The target is a cyclophilin-like domain-containing protein from Alphaproteobacteria.

Target sequence: MNGDYRLTRRTLLMAGALSPLLPPFTHAQEQALMNVRFSFSDQNFTATLFDNVSARDFASMLPLEVEVSDYSTNEKIAYLPRKLNPEARGPFPNAAPGDLCYYIPWGNLALFHGDYISTRDLIRLGRLDGGVTPLLERGTYPMRMTRIS

Starting minibinder sequence: MTPEERRDELVDEFVLRDNERYAPQFKPLFAIADRAKKSGDTELENAAERQLAELNERKMAEQRQFLAELEAAQ

Computed backbone of the complex, before any changes:
Amino acid sequence: MNGDYRLTRRTLLMAGALSPLLPPFTHAQEQALMNVRFSFSDQNFTATLFDNVSARDFASMLPLEVEVSDYSTNEKIAYLPRKLNPEARGPFPNAAPGDLCYYIPWGNLALFHGDYISTRDLIRLGRLDGGVTPLLERGTYPMRMTRIS
Amino acid sequence: MTPEERRDELVDEFVLRDNERYAPQFKPLFAIADRAKKSGDTELENAAERQLAELNERKMAEQRQFLAELEAAQ
């Protein structure tokens, strides 16, 4: 459970060597965070990517503009122009709204804004930084994705 | 194969089949809702949203049944 997170702990560099604030986040201060900006319609939001092979593969494709649309009542989806490296596939613990995932069988990003079932066919790439409200705008739009760090 | 791996396989298969069954049903309803929203046709949009809610309830009921059966088999 705790080891599955690959925590985001970058600003601790100053204290990282001697700090009693240790491990479950382990080597976090050495890892660069990858951040992505999304925009569609009037919405503008960011996600922080996990440090895994599939998330790095996704980031390497940016910038992109793809169509974002709704599926079911708990997610936005956007098909990528190619498949991601599947090595970081699930299942994973603590699936929650705000997760940014990739669904292997269809080849799409899944931006979850409701509860969902984690499966081995999902790769969790990261999480939205500011909650799910931007995803609640129903509709099909062009969506631009750009790496900001 | 461990019991956890067998469970994971059953879940993967269910979700894949579930998505394949429901995607063709959701797609036209979302298209109607999107068009209605963008044209300002509030009555059509509300009707599409009611149908989406009904479709989603059927999907969720099936999911709940699957999960209950999965737990009962343990």
């Amino acid at each position: 459970m705790n080891g599955d997170y690959r925590l985001t702990r970058r600003t601790l560099l100053m204290a990282g060597a001697l700090s009693p604030l240790l491990p479950p986040f382990t080597h976090a201060q050495e890892q660069a965070l990858m951040n992505v900006r999304f925009s569609f319609s009037d919405q503008n939001f960011t996600a922080t990517l996990f440090d895994n092979v599939s998330a790095r593969d996704f980031a390497s494709m940016l910038p992109l503009e793809v169509e974002v649309s709704d599926y079911s009542t708990n997610e936005k989806i956007a098909y990528l122009p190619r498949k991601l490296n599947p090595e970081a596939r699930g299942p994973f613990p603590n699936a929650a709204p705000g997760d940014l995932c990739y669904y292997i069988p269809w080849g799409n990003l899944a931006l979850f804004h409701g509860d969902y079932i984690s499966t081995r066919d999902l790769i969790r790439l990261g999480r939205l930084d500011g909650g799910v409200t931007p995803l609640l705008e129903r509709g099909t739009y062009p969506m631009r994705m750009t790496r900001i760090s | 194969m461990t019991p956890e791996e067998r469970r994971d396989e059953l879940v993967d298969e269910f979700v894949l089949r579930d998505n394949e069954r429901y995607a063709p049903q959701f797609k036209p309803l979302f298209a109607i809702a999107d068009r209605a929203k963008k044209s300002g046709d509030t009555e059509l949009e509300n009707a599409a949203e009611r149908q989406l809610a009904e479709l989603n309830e059927r999907k969720m009921a099936e999911q709940r049944q699957f999960l209950a059966e999965l737990e009962a088999a343990q």

All structures and binding outcomes here are predictions from modeled interfaces, not measurements.

The first mutant, Phe30His in the binder's first helix, is expected to help. The phenylalanine lies against the target's Asp70, Tyr71, Ser72 and Arg138. Histidine keeps a ring beside Asp70 and adds hydrogen bonds to the Ser72 backbone and to Arg138, so a smaller, polar ring seems to suit this largely polar patch. This mutant becomes the running best.

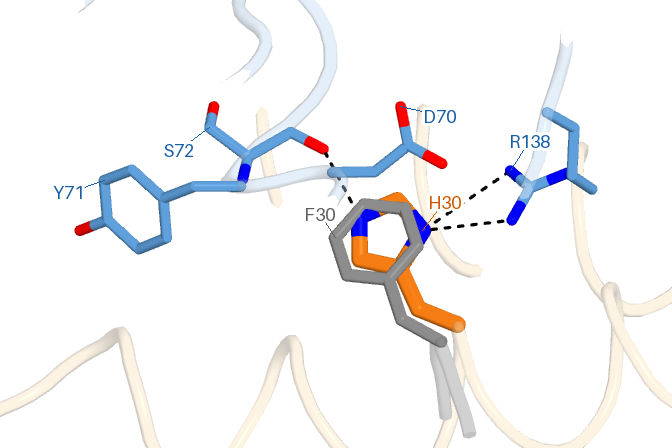
Phe30His beside target Asp70, Tyr71, Ser72 and Arg138, with the old side chain gray, the new one orange and target residues blue. Each close-up shows one of several predicted models, with close polar atoms joined by dashes; the text follows the consensus of the predictions, so the two can differ.

Glu5Lys/Asp8Glu/Asp12Glu, near the start of the first helix, is expected to hurt. Both lengthened acids still meet the target's Arg120, and Glu12 keeps the salt bridge, while Lys5 loses the glutamate's faint contact. A lysine near that arginine may be unfavorable, but the contacts change too little to explain the result.

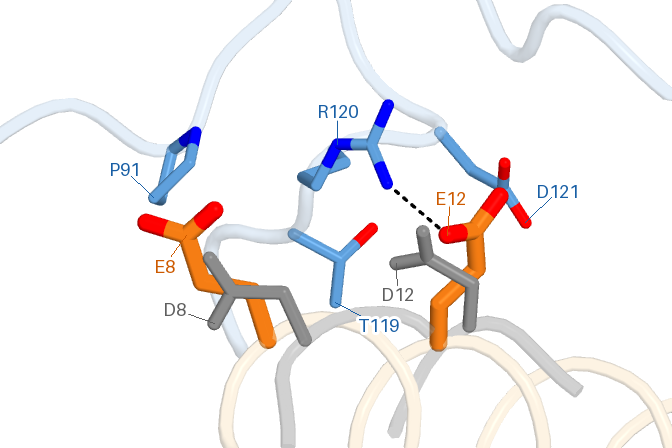
Asp8Glu and Asp12Glu with target Pro91, Thr119, Arg120 and Asp121.

Asn19Ile/Glu49Leu is also expected to hurt. The binder's Asn19 hydrogen-bonds to the target's Tyr71 and Tyr103, whereas isoleucine only rests against Tyr103 and Trp106. In the second helix, Leu49 still touches target Arg138 but cannot form the glutamate's salt bridge. Both edits trade polar pairing for plain contact, and either could be responsible.

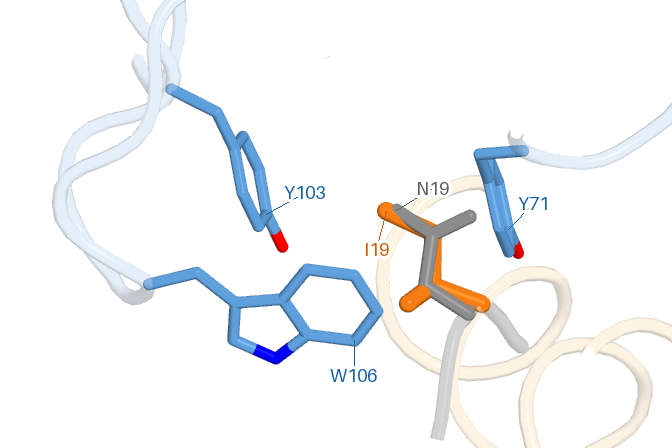
Asn19Ile among target Tyr71, Tyr103 and Trp106.

With Leu52Tyr/Lys59Val, both in the second helix, the expectation is that binding is badly hurt. The original leucine only grazes the target's Thr73 and Arg138, and the lysine grazes Tyr71. The mutant cannot be placed reliably on the target, so there are no new contacts to explain the loss.

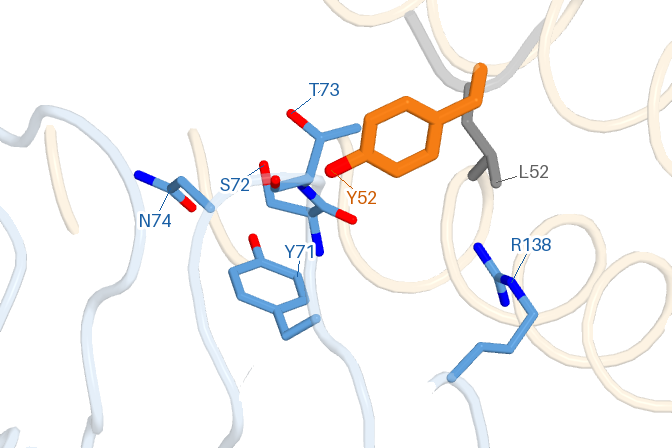
Leu52Tyr, overlaid on the earlier design's pose, near target Tyr71, Ser72, Thr73, Asn74 and Arg138.

Asp8Lys/Leu52His is expected to hurt severely, and again no dependable complex emerges. Lys8 puts a positive charge where an aspartate lay against the target's Arg120, which could be repulsive. His52 replaces the same leucine as before, whose importance may exceed what its light contact suggests.

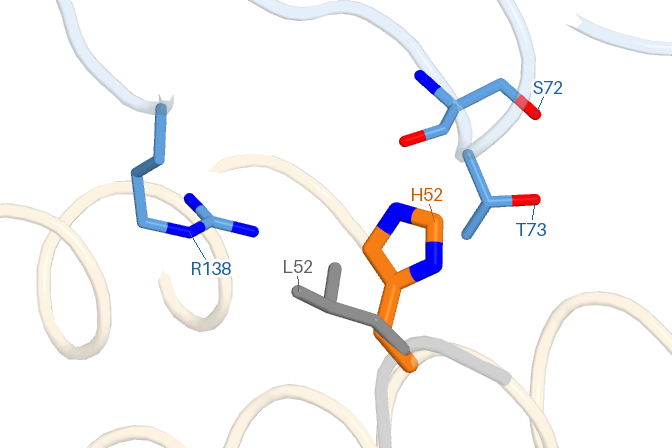
Leu52His, overlaid on the earlier design's pose, near target Ser72, Thr73 and Arg138.

Next comes Glu5Lys/Asp12His/Glu20Asp, which is expected to hurt a great deal. His12 hydrogen-bonds to the target's Asp121, relieving a close approach of two acids, but gives up the salt bridge to Arg120. Asp20 gains a hydrogen bond to target Trp106, and Lys5 makes no lasting contact. The lost salt bridge may outweigh the new bonds, though its effect is not isolated.

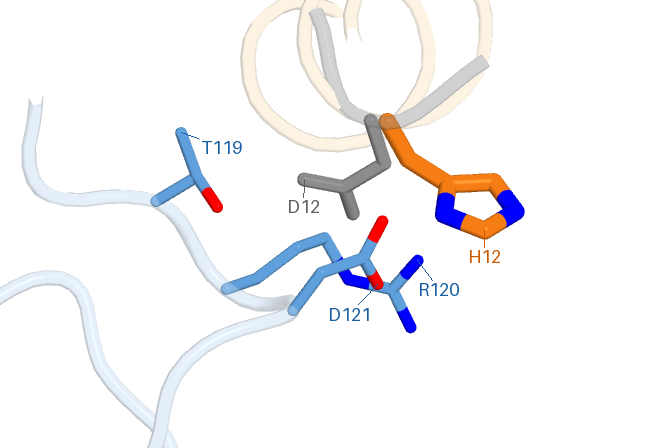
Asp12His with target Thr119, Arg120 and Asp121.

Glu49His/Leu52Val/Lys59Asp, all in the second helix, is expected to hurt heavily and leaves the binding mode uncertain. It removes the acid that pairs with the target's Arg138, shrinks the binder's residue 52 and reverses the charge at 59. Larger, polar and smaller replacements for Leu52 have now all accompanied the loss of a reliable complex, although never as lone edits.

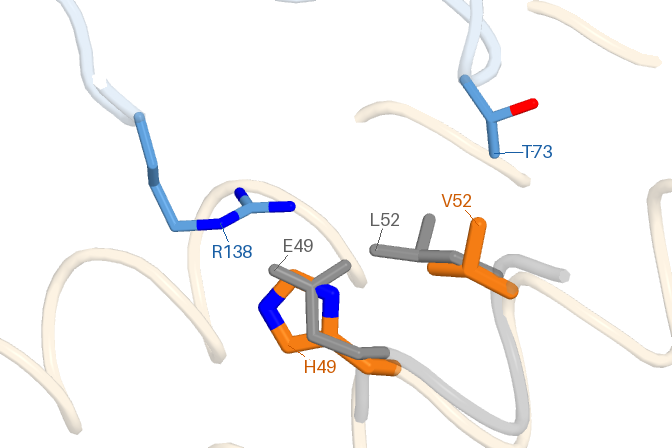
Glu49His and Leu52Val, overlaid on the earlier design's pose, near target Thr73 and Arg138.

His30Tyr/Asp34Glu is expected to hurt by a wide margin. Tyrosine keeps the hydrogen bond to the target's Ser72 backbone but loses the one to Arg138. The longer Glu34 bonds to target Thr140 instead of forming the aspartate's salt bridge with Arg138, and the binder's Lys37 loses its salt bridge with target Glu137. The new contacts apparently do not make up for this disrupted polar network.

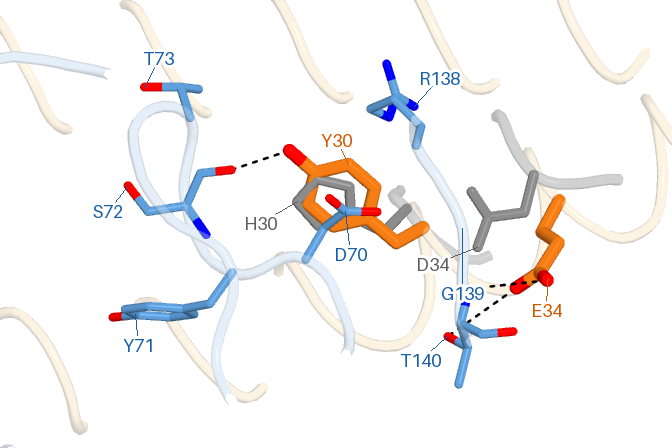
His30Tyr and Asp34Glu with target Asp70, Tyr71, Ser72, Thr73, Arg138, Gly139 and Thr140.

For Asn19Asp/Lys37Glu/Glu45Met, the edits together are expected to hurt. Asp19 still hydrogen-bonds to the target's Tyr71 and Tyr103, but brings a negative charge close to Asp121. Glu37 loses the lysine's salt bridge to target Glu137 and its bond to the Arg138 backbone. Met45, like the glutamate before it, only skims Arg138, while the binder's Glu49 loses its salt bridge there. Poorer charge matching is a plausible cause.

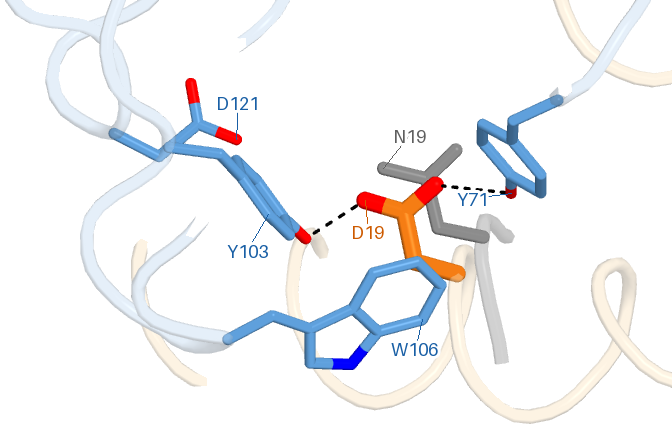
Asn19Asp with target Tyr71, Tyr103, Trp106 and Asp121.

Asn19His/Ala23Lys/His30Tyr is likewise expected to hurt. His19 fits against the target's Tyr71, Tyr103 and Trp106 without the asparagine's hydrogen bonds. Lys23 keeps the alanine's contact with Trp106, adds Tyr71 and bonds to target Tyr79. Tyr30 again lacks the bond to Arg138, and the binder's Asp34 loses its salt bridge to that residue. The polar losses probably exceed the gains.

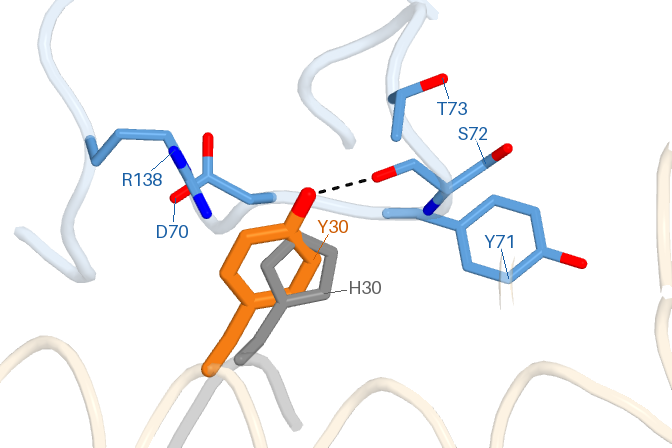
His30Tyr with target Asp70, Tyr71, Ser72, Thr73 and Arg138.

Arg17Gly/Asn56His is expected to help. Neither arginine nor glycine at position 17, in the first helix, holds any contact with the target. In the second helix, His56 preserves the asparagine's hydrogen bonds to target Ser72 and Thr73, and its ring also reaches Asn74. That added reach is the visible gain, and both edits pass into the running best.

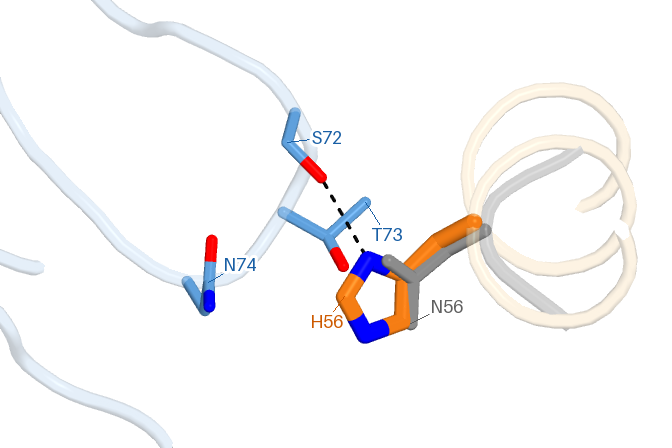
Asn56His beside target Ser72, Thr73 and Asn74.

Asn19Trp/Asp34His/Gln63Ile is expected to hurt considerably. The bulky Trp19 touches the target's Tyr71 and Trp106 but loses the hydrogen bonds to the tyrosines, and His34 gives up the salt bridge to Arg138. Ile63 sits more firmly on target Ile117 than glutamine does. The binder shifts as a whole, perhaps to accommodate the tryptophan, and its His30 no longer bonds to Arg138.

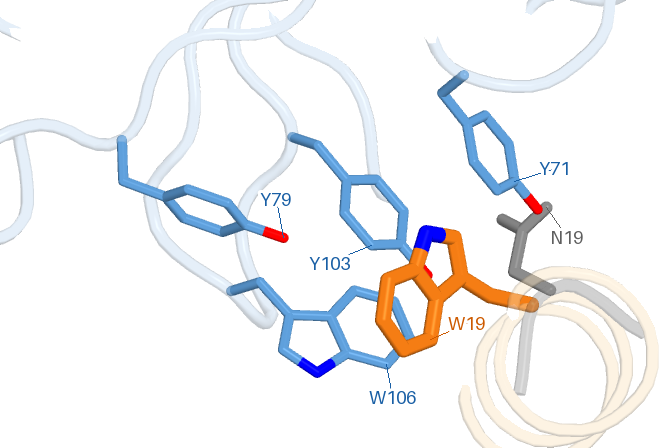
Asn19Trp among target Tyr71, Tyr79, Tyr103 and Trp106.

The reversion His56Asn is expected to hurt. Asparagine still hydrogen-bonds to the target's Ser72 and Thr73 but falls short of Asn74. Because the binder's Gly17 stays in place, this mutant isolates the benefit of histidine, which probably comes from covering more target surface with the same hydrogen bonds.

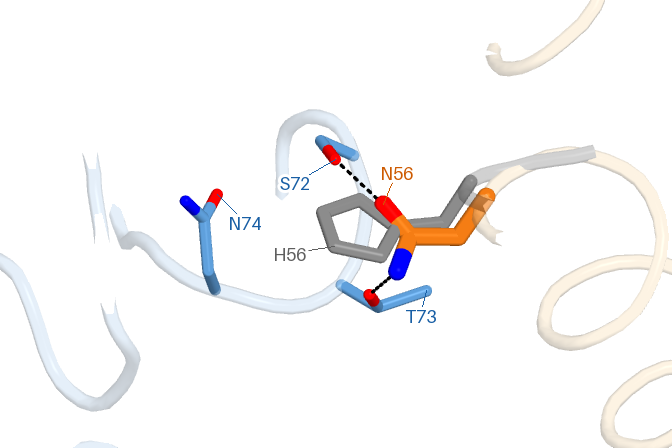
His56Asn beside target Ser72, Thr73 and Asn74.

Together, Val11Ile/Lys59Phe/Leu67Ile are expected to help. Ile11 brushes the target's Thr119 as valine does, and Phe59 adds a light touch on Ser72 to the one on Tyr71. Ile67, late in the second helix, settles against target Ile117, which leucine hardly reaches. The binder's Met60 now meets target Tyr116 and Ile117, and its Phe26 meets Tyr71. Better hydrophobic packing is a likely explanation, though no single edit can be credited. All three join the running best.

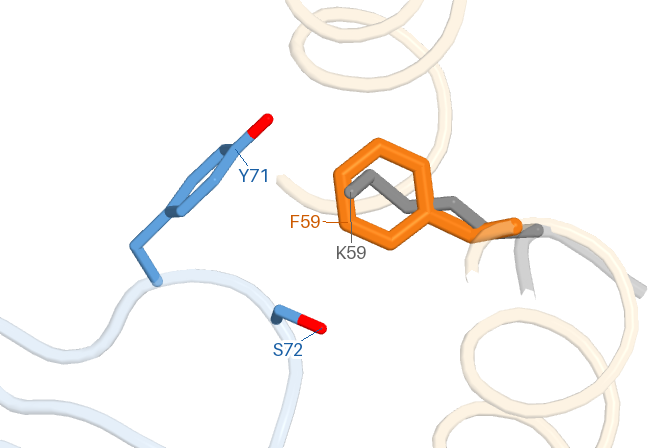
Lys59Phe near target Tyr71 and Ser72.

On its own, Phe26Lys in the first helix is expected to hurt. The phenylalanine lies across the target's Tyr71 and Ser72. Lysine hydrogen-bonds to Ser72 and touches Thr73 but leaves Tyr71, and the binder's Leu16 loses contact with target Pro105. An aromatic ring against Tyr71 appears to be worth more here than the extra hydrogen bond.

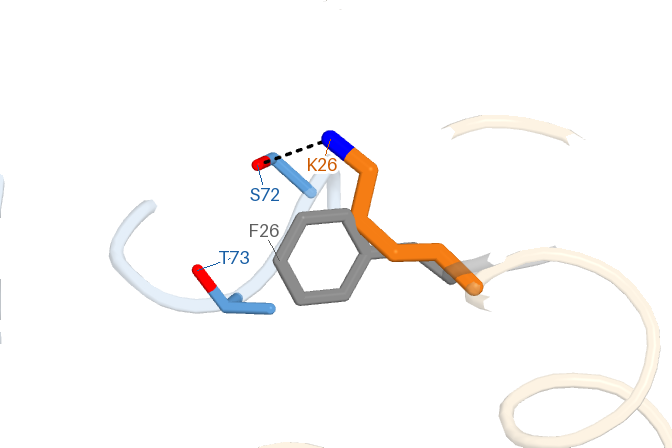
Phe26Lys near target Ser72 and Thr73, with the old binder overlaid on the new pose.

Ile11Thr/Glu20Gln/Phe26Tyr is expected to hurt markedly. Thr11 remains in faint contact with the target's Thr119, and Tyr26 keeps the phenylalanine's contacts with Tyr71 and Ser72. Gln20 loses the hydrogen bond that glutamate makes to target Trp106 in the running best, and the binder's His56 loses its bonds to Ser72 and Thr73. These losses may explain the result, but cannot be pinned on one edit.

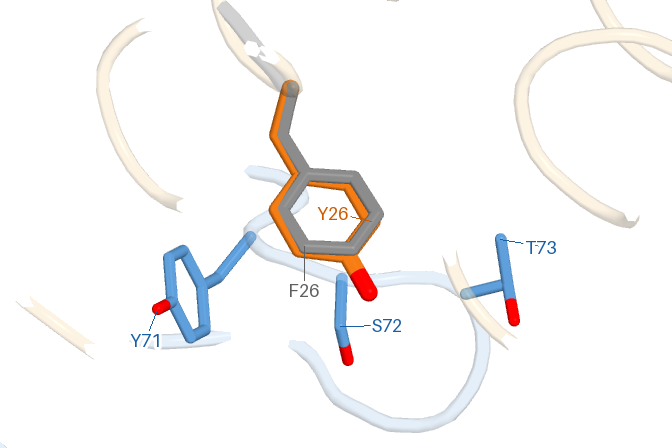
Phe26Tyr near target Tyr71, Ser72 and Thr73.

Leu16Lys is expected to make little difference. Both side chains rest on the target's Pro105, so the hydrocarbon stem of lysine can presumably stand in for leucine. The running best keeps Leu16.

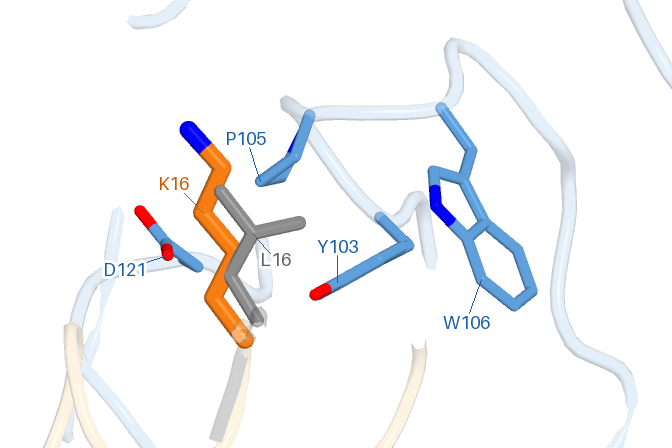
Leu16Lys with target Tyr103, Pro105, Trp106 and Asp121.

Asp34Asn is expected neither to help nor to hurt appreciably. The aspartate forms a salt bridge with the target's Arg138 but sits close to the like-charged Asp70. Asparagine hydrogen-bonds to Arg138 without that repulsion, and the two effects may cancel. Asp34 stays.

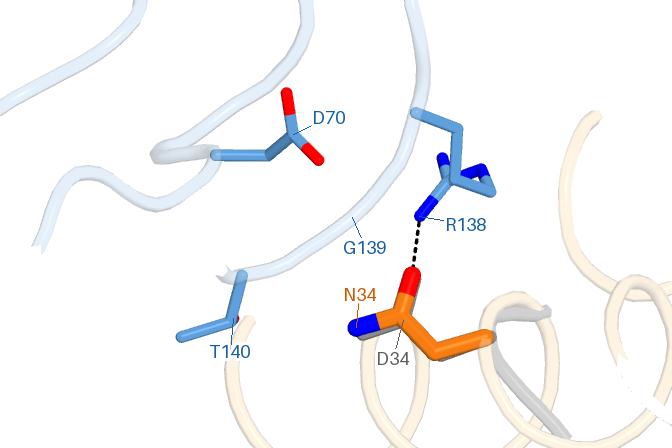
Asp34Asn with target Asp70, Arg138, Gly139 and Thr140.

The best design overall carries Val11Ile/Arg17Gly/Phe30His/Asn56His/Lys59Phe/Leu67Ile. It is predicted to bind far better than the starting design, and its interface is modeled with confidence.

Final sequence: MTPEERRDELIDEFVLGDNERYAPQFKPLHAIADRAKKSGDTELENAAERQLAELHERFMAEQRQFIAELEAAQ

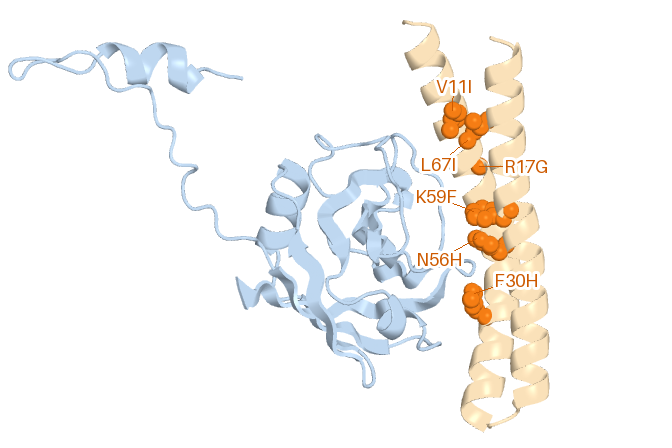
The whole final complex, with the target pale blue, the binder pale orange and the side chains that differ from the start as orange spheres.

For this target, the predictions favor compact polar side chains at well-matched sites, supported by hydrophobic packing. Single edits support histidine at binder position 30, bonding to target Ser72 and Arg138, histidine at 56, spanning Ser72 to Asn74, and phenylalanine at 26, against Tyr71. Combined edits suggest keeping the small, neutral Asn19 between the target's Tyr71 and Tyr103, and Glu20 beside Trp106. They also favor the binder's Asp8 and Asp12 at target Arg120, Glu49 at Arg138 and Lys37 at Glu137, along with hydrophobic residues at 59, 60 and 67 along the target's Tyr71, Tyr116 and Ile117.

There is some latitude at binder position 16, which accepts leucine or lysine, and at 34, which accepts aspartate or asparagine. The predictions argue against lysine at 26 and, less directly, against replacing Leu52 or Asn19, putting tyrosine at 30, enlarging residue 34, or removing the charges that pair with the target's Arg120 and Glu137.